# A helical minibinder against a NADAR domain-containing protein

The target was a NADAR domain-containing protein, with this sequence: MSINEPATHEHNDAATDSARRPRDVAELIERMRLGVRTKFVFFWGHRPERDGSPGRGCLSQWWPAPFAAHEHVFATAEHYMMWRKARLFGDEETAERILAAEHPHRAKALGREVRGFDQQEWERERFAAVVAGNVAKFAQHEEPRRFLRDTGDRVLVEASPRDRVWGIGLAADDPAAGDPERWPGLNLLGFALVEARETLREREPTG

The starting design was a 72-residue minibinder: MSEEQREVIEYIIADLALGEGTAKSLASAVKEKGLFDEKTEEELLKMIYAAKADPKVKKIVVEKLNKILDNN

Here is the predicted structure of the unmutated complex.
């Protein structure tokens, strides 16, 4: 922020962009350095609350909330992501097996069998695939949708001690979990859920 | 307990509480090759089939599975 920025009297891109939701770790760090108040919701796993309500478990790719997309029904967001992976690489046989998988553990295993797989291409496409799956999931399930909406503007953080792609590679109780500059992981699931939250908010009729 | 074992147990709990999975579907997750030892697999299968057959047993099974997660 300096007098050399392109900002004008009516122009507020730089100033108001500090209020924009972060889409990756770099944007999150920049927001925090600008002094934007940042609050976190840490989640890991798909365990329901003791009363059976969704809670943070509904943020998991493995939450059992079937949803329709692309003229198919996906048992979980994990099925959707693996199906999108198989489709991306033209592996229609594996795509069919993923749709028929009885549980997300099997869908995940099938995703590792996708033929024609290219890591760089998957890395370019996986974020959008996970956003789209979660938009459909949360649009079609009222209790999970309400939970997601009620997280407000908090940054969603998958506190997986081992997953450095979809999570931060740290448990929620790690002292570094609140400091994105110290995260080993990309938190792609957390940011994808923030995008889904915003997409659904934009689709809501004004009150 | 391994992360994969935990993930499957959490899925069973979630499906019993809110999902529409069949006993067969949940059983197939437990039977994945090498995931659980034979004794644990047998116990989980008994719990799944009992929980799907009787709503009163479902609550008891969910409590037992939650304790397994809590103690690990």
């Amino acid at each position: 922020m300096s007098i050399n920025e392109p900002a004008t009297h009516e122009h507020n891109d730089a100033a108001t962009d500090s209020a924009r939701r972060p889409r990756d770790v770099a944007e999150l760090i920049e927001r925090m350095r600008l002094g934007v108040r940042t609050k976190f919701v840490f989640f890991w796993g798909h365990r329901p609350e003791r009363d059976g309500s969704p809670g943070r478990g509904c943020l998991s790719q493995w939450w059992p909330a079937p949803f329709a997309a692309h003229e198919h029904v996906f048992a979980t967001a994990e099925h959707y992501m693996m199906w999108r992976k198989a489709r991306l690489f033209g592996d229609e046989e594996t795509a069919e097996r993923i749709l028929a998988a009885e549980h997300p553990h099997r869908a995940k295993a099938l995703g590792r069998e996708v033929r024609g797989f290219d890591q760089q291409e998957w890395e370019r496409e996986r974020f959008a695939a996970v956003v789209a799956g979660n938009v459909a999931k949360f649009a079609q399930h009222e209790e999970p949708r309400r939970f997601l909406r009620d997280t407000g503007d908090r940054v969603l953080v998958e506190a997986s001690p081992r997953d450095r792609v979809w999570g931060i590679g740290l448990a929620a109780d790690d002292p570094a979990a609140g400091d994105p500059e110290r995260w080993p992981g990309l938190n792609l699931l957390g940011f994808a859920l923030v995008e889904a939250r915003e997409t659904l908010r934009e689709r809501e009729p004004t009150g | 307990m391994s992360e994969e074992q935990r993930e499957v147990i959490e899925y069973i709990i979630a499906d019993l509480a809110l999902g529409e999975g069949t006993a067969k579907s949940l059983a197939s997750a437990v039977k994945e090759k090498g995931l659980f030892d034979e004794k644990t697999e047998e116990e989980l299968l008994k719990m799944i089939y009992a929980a799907k057959a009787d709503p009163k047993v479902k609550k008891i099974v969910v409590e037992k599975l939650n304790k397994i997660l809590d103690n690990n």

Every structure here was computed, and each effect on binding was a judgement drawn from a predicted interface, with nothing measured.

The binder laid helix 1 across a surface made mostly of loops. Its Glu3 paired with target Arg162, while its Glu7, Glu10 and Tyr11 hydrogen-bonded to target His46. Further along, binder Tyr11, Ile13, Ala14 and Leu18 covered a patch formed by the target's Pro48, Trp62, Trp63 and Pro64. Helix 2 ran past target Glu102, His103 and His105, and helix 4 met target Arg47 and Arg50. Each variant was made by swapping binder residues in the current lead, the best design up to that point.

## The arginines and the face of helix 1

Following D70E, the complex was predicted to be less stable. Asp70, in binder helix 4, had formed salt bridges with target Arg47 and Arg50, whereas the variant could not be placed with confidence. Glutamate keeps the charge but adds a methylene, so the reach of the carboxylate may have mattered.

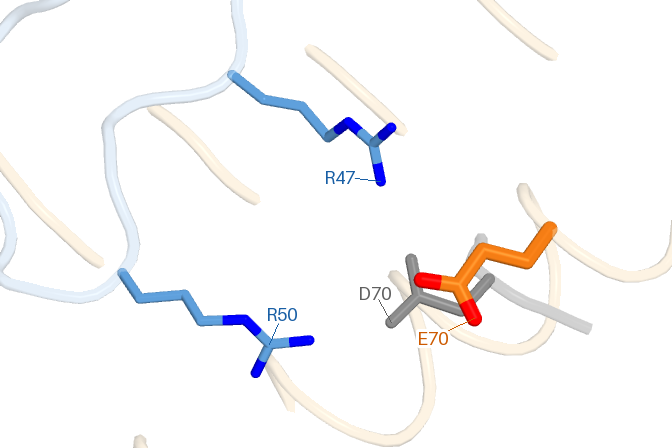
D70E beside target Arg47 and Arg50, with the old side chain gray, the new one orange and target residues blue. These views use one predicted model apiece and draw its polar contacts as dashes; a bond that most other predictions lack is treated as absent in the text.

Binding was evaluated for E3A with E32A, which hurt it in the prediction. Binder Glu3 had paired with target Arg162, and binder Glu32, in helix 2, had rested on target His103 and His105. No reliable pose emerged. Shortening both to a methyl group plausibly gave up too much contact, though neither swap could be blamed individually.

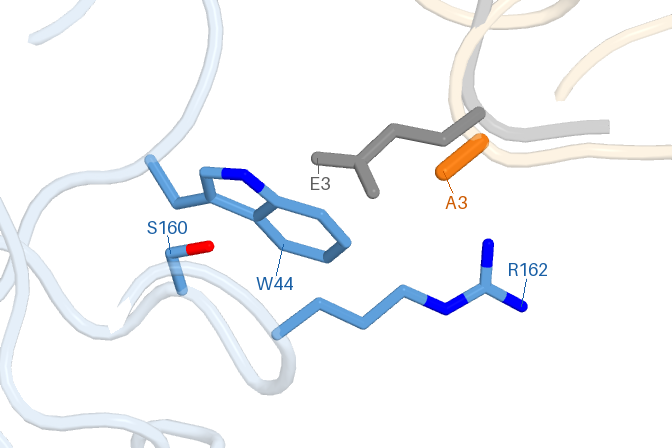
E3A, laid onto the earlier design's pose, near target Trp44 and Arg162.

A14M with D70E, compared with the current lead, was predicted to reduce affinity and left the binder's position uncertain. Binder Ala14 had nestled against target Pro48, Trp63 and Pro64, where methionine might be crowded. However, D70E had already been unfavorable alone, so methionine's own effect remained unknown.

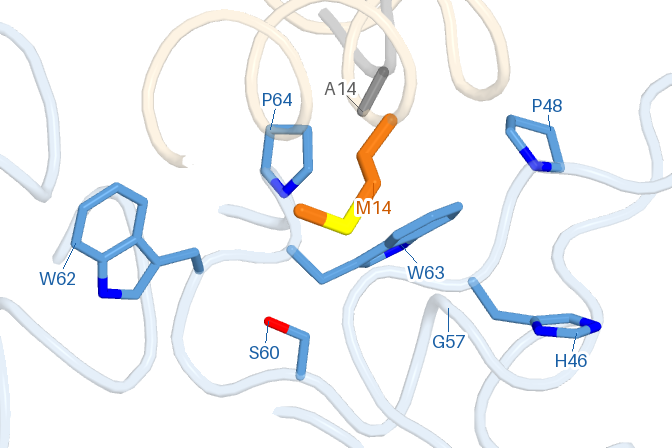
A14M among target Pro48, Trp63 and Pro64.

Given E10Q and E32N, the model expected diminished binding and settled on no dependable arrangement. Binder Glu10 had hydrogen-bonded to the backbone of target His46 and lain against Arg47. An amide is a weaker acceptor than a carboxylate and lacks its attraction to arginine, while the shorter binder Asn32 may have fallen short of the target histidines.

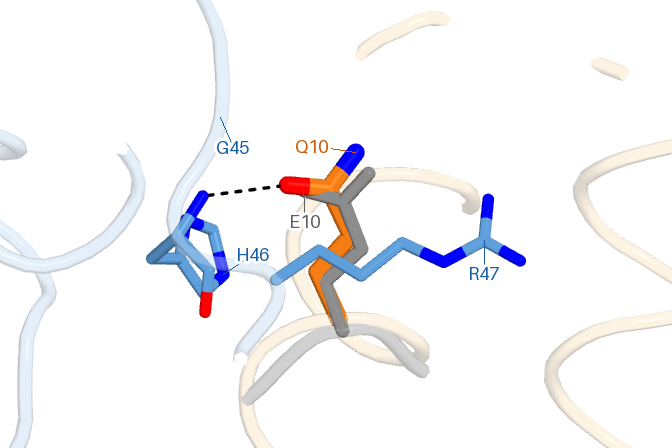
E10Q beside target His46 and Arg47.

E7W and Y11N were examined together, and predicted binding was weakened. Both helix 1 residues had hydrogen-bonded to target His46 and touched Trp62, with the tyrosine also covering target Pro64, His103 and Pro104. The variant's pose was unresolved. Asparagine could hardly replace that broad aromatic surface, and tryptophan may have been too bulky one turn away.

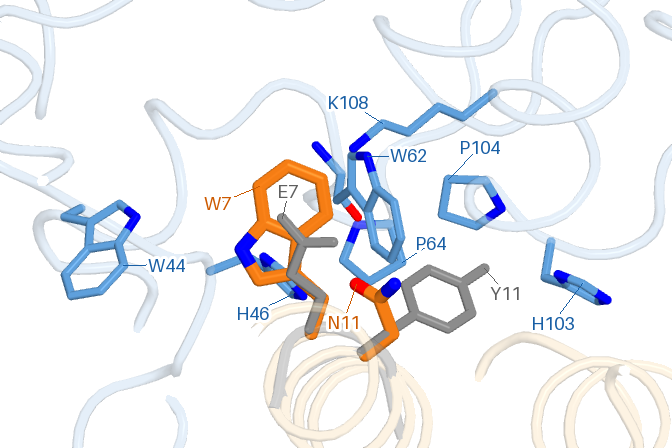
E7W and Y11N, laid onto the earlier design's pose, near target His46, Trp62 and Pro64.

## The histidines and the edges of the site

Following E4K, the modelled complex was less stable and had no trustworthy geometry. Glu4, near the start of binder helix 1, had leaned on target His105. That contact explained little, but a positive charge was probably unwelcome on a surface rich in arginine.

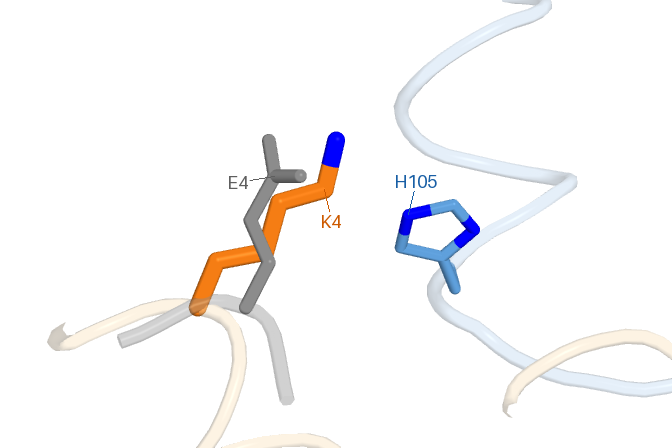
E4K beside target His105.

Binding was evaluated for S28H, which was predicted to hurt it. Ser28, in binder helix 2, had hydrogen-bonded to target His103, and the variant found no convincing placement. Histidine can also form hydrogen bonds, but its ring may have needed more room than this position offered.

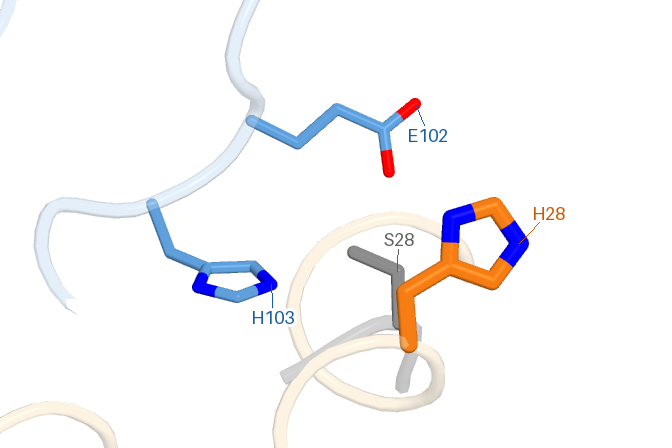
S28H near target Glu102 and His103.

I13W with I13's distant helix 4 counterpart D70I was predicted to lower affinity relative to the current lead. Binder Ile13 had sat against target Pro48, and the altered binder could not be docked reliably. Isoleucine at position 70 cannot form salt bridges with target Arg47 and Arg50, a likely cost that obscured any effect of the tryptophan.

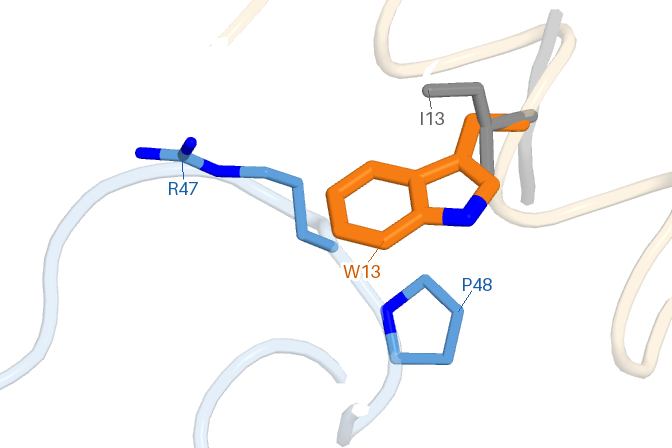
I13W beside target Arg47 and Pro48.

Given S25H, weaker binding was expected. Ser25, in binder helix 2, had donated a hydrogen bond to the backbone of target Glu102. With the new pose in doubt, the cause could only be inferred: a ring may fit poorly where a small residue had approached the target's main chain.

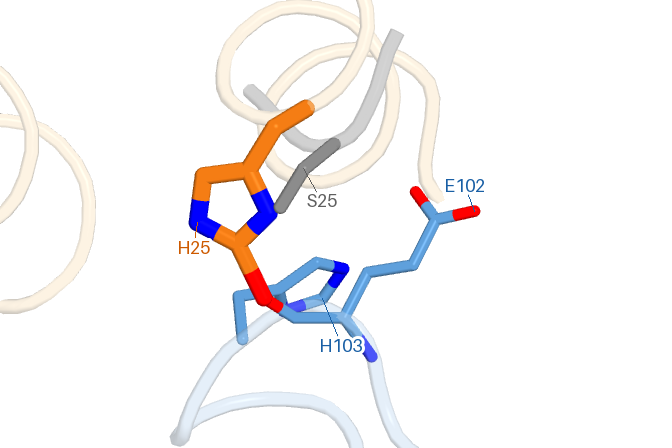
S25H near target Glu102 and His103.

Next L69E was examined, and computed binding was diminished by it. Leu69, in binder helix 4, had lain along target Arg47. Although glutamate might seem a natural partner for arginine, no credible pose resulted, suggesting that nonpolar contact with the arginine's long side chain was more useful here than another charge.

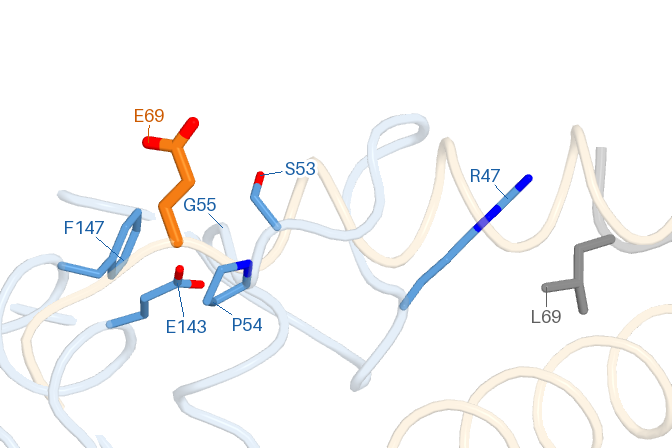
L69E, laid onto the earlier design's pose, near target Arg47, Pro54 and Glu143.

Following I13V and S28N, the complex was computed to be less stable, and its arrangement was unclear. Valine offered one carbon fewer toward target Pro48, while asparagine replaced the serine bonded to target His103. Both were modest changes, and the contacts did not reveal which was responsible.

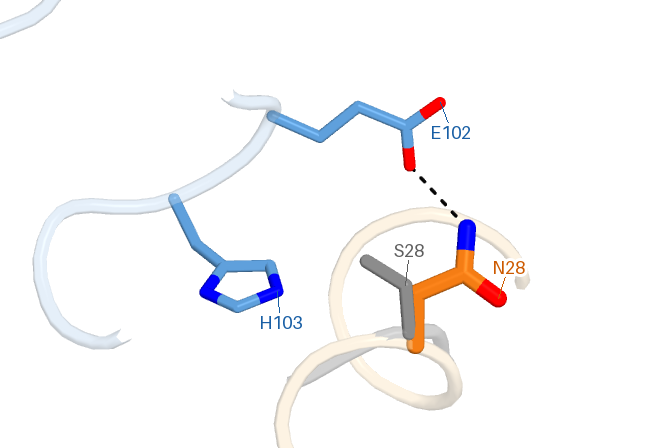
S28N beside target Glu102 and His103.

Binding was evaluated for E3R with L35Q, which hurt it according to the model. Binder Leu35, in a loop, had only grazed target His105, but binder Glu3 had held a salt bridge to target Arg162. No firm pose was obtained. Repulsion between two arginines was a plausible cause, though it was not isolated.

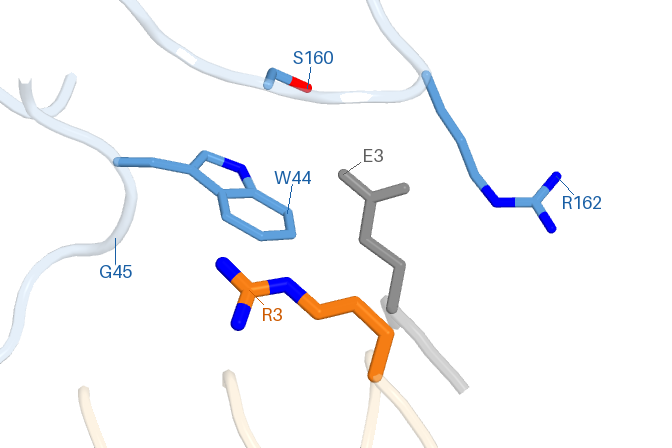
E3R near target Trp44 and Arg162.

## The binder's first loop and helix 2

E20M, compared with the current lead, was predicted to enhance affinity greatly. Glu20, in the loop after binder helix 1, had made no lasting contact, whereas methionine settled against target Pro66. Its flexible, nonpolar side chain suits a proline ring and probably extended the hydrophobic patch under helix 1. This variant became the current lead.

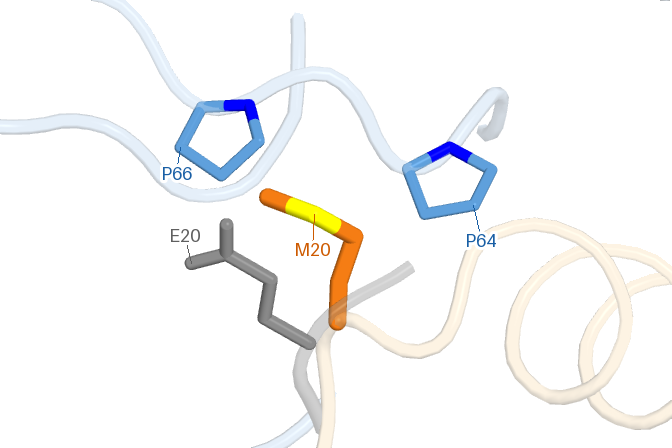
E20M beside target Pro64 and Pro66.

Given S25A and A29L, the model expected improved binding. Binder Ala25 rested on target Glu102 in place of the serine's hydrogen bond. Binder Leu29 lost the backbone hydrogen bond to target His103 but now touched both His103 and His105. Elsewhere, binder Glu4 regained contact with target His105, while binder Tyr11 and Asn66 stopped packing against target His103 and Arg47, respectively. Better nonpolar cover of the histidines may have outweighed the losses, and both swaps were carried forward.

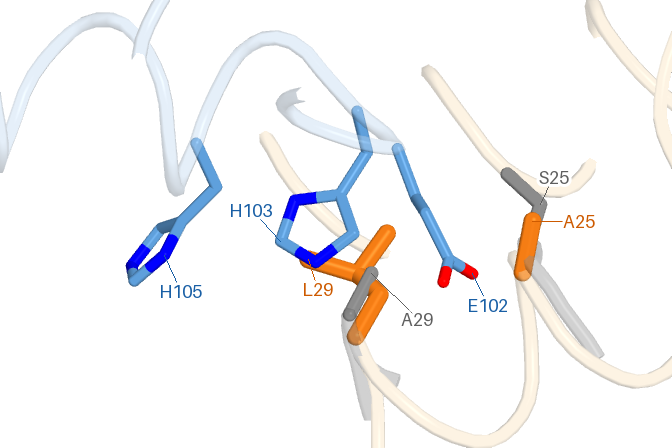
S25A and A29L against target Glu102, His103 and His105.

E3F and E32K were examined next, and predicted binding was essentially unaffected. Binder Phe3 gave up the salt bridge but kept contact with target Trp44 and Arg162 and added Pro161. Binder Lys32 touched target His105 but no longer His103. Binder Tyr11 gained contact with target His46 and His103, and binder Glu4 left His105. Aromatic packing may have compensated for the lost charge pair. Neither swap was kept.

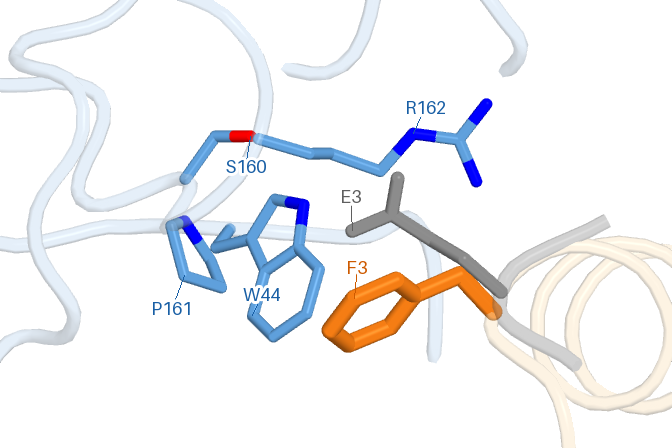
E3F against target Trp44, Pro161 and Arg162.

## Around target His46 and His103

Following E10D and N66L, the complex was predicted to be far less stable, with no well-defined pose. Aspartate kept the charge of binder Glu10 but may not have reached the backbone of target His46. Leucine, in helix 4, could not reproduce the side-chain hydrogen bonding available to binder Asn66, which had bonded to target Arg47. Two neighboring anchors were probably disturbed at once.

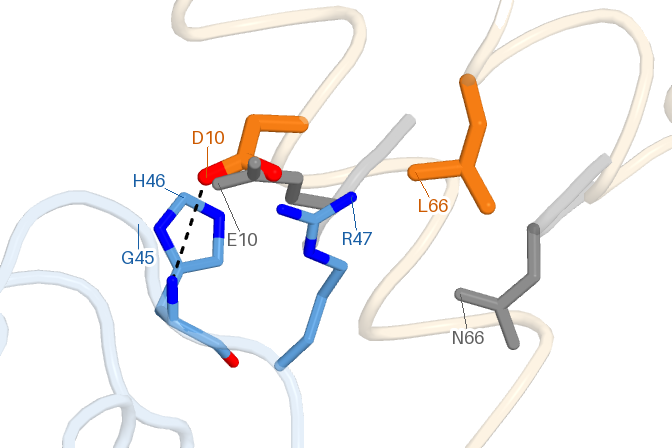
E10D and N66L near target His46 and Arg47.

Binding was evaluated for S28N with K33S, which helped it in the prediction. Binder Asn28 hydrogen-bonded to target Glu102 rather than His103, and binder Ser33 touched target His105, where lysine had made no consistent contact. Binder Glu32 gained a hydrogen bond to target His103, and binder Glu4 left His105 for a salt bridge with target Arg162. Binder Tyr11 gained packing on target His46, while binder Met20 lost a contact with target Pro64. Both swaps were kept. S28N had fared differently alongside I13V in the starting design, so its value may have depended on context.

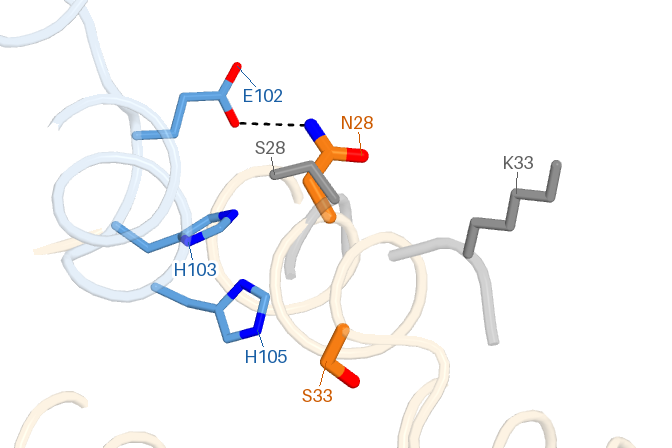
S28N and K33S beside target Glu102, His103 and His105.

E10A with A14S, compared with the current lead, was predicted to reduce affinity sharply. Binder Ala10 still touched target His46 but lost the hydrogen bond and the contact with Arg47. Binder Ser14 kept target Trp63 and Pro64 but lost Pro48, and binder Asn66 lost its backbone hydrogen bond to target Arg47. The pair appeared to loosen the hold on this loop while putting a hydroxyl into a nonpolar pocket.

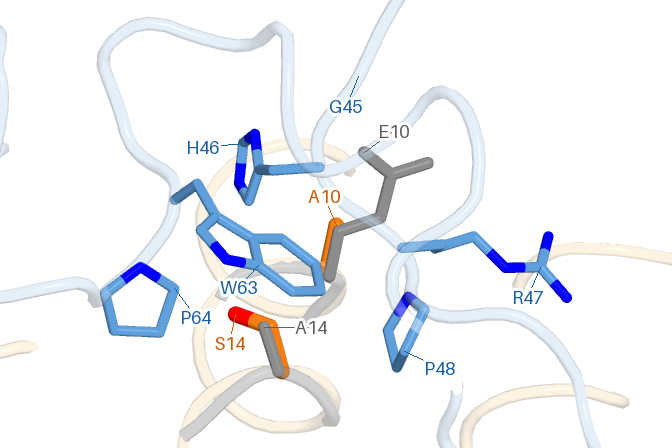
E10A and A14S near target His46, Arg47, Pro48 and Trp63.

## What the target asked of a binder

The best design carried E20M, S25A, S28N, A29L and K33S. It had a confidently modelled interface and was predicted to bind far better than the start.

Its sequence was: MSEEQREVIEYIIADLALGMGTAKALANLVKESGLFDEKTEEELLKMIYAAKADPKVKKIVVEKLNKILDNN

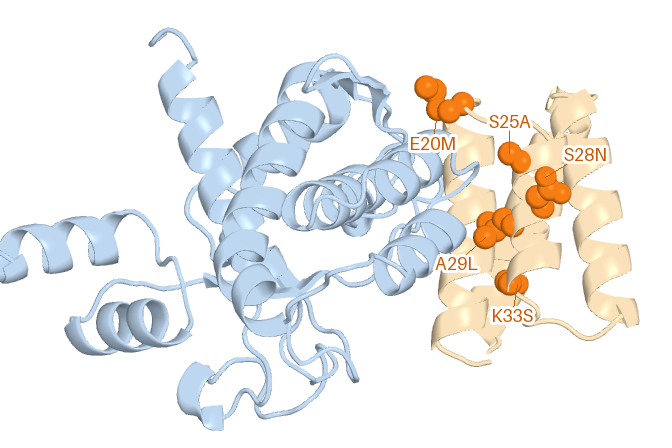
The final complex, with the target pale blue, the binder pale orange and side chains that differ from the start as orange spheres.

The predictions favored nonpolar cover for the target's prolines and tryptophans, supplied by binder Tyr11, Ile13, Ala14, Leu18 and Met20. Methionine beside target Pro66 gave the only gain traceable to a single swap.

At target His46, Arg47 and Arg50, they favored keeping binder Glu7, Glu10, Asn66 and Asp70 as polar partners, with Leu69 as a nonpolar support. Length appeared to count as well as charge, since even glutamate at position 70 was disfavored. Every variant that altered Glu10 was predicted to bind less well, although each included a second swap.

Against target Glu102, His103 and His105, the favored combination was a small residue at binder position 25, an amide at 28, leucine at 29 and serine at 33. Near target Arg162, acids at binder positions 3 and 4 fitted, and phenylalanine at 3 was tolerated alongside E32K. The changes to avoid were histidine at 25 or 28, glutamate at 69, and positive charge at 4 and probably at 3.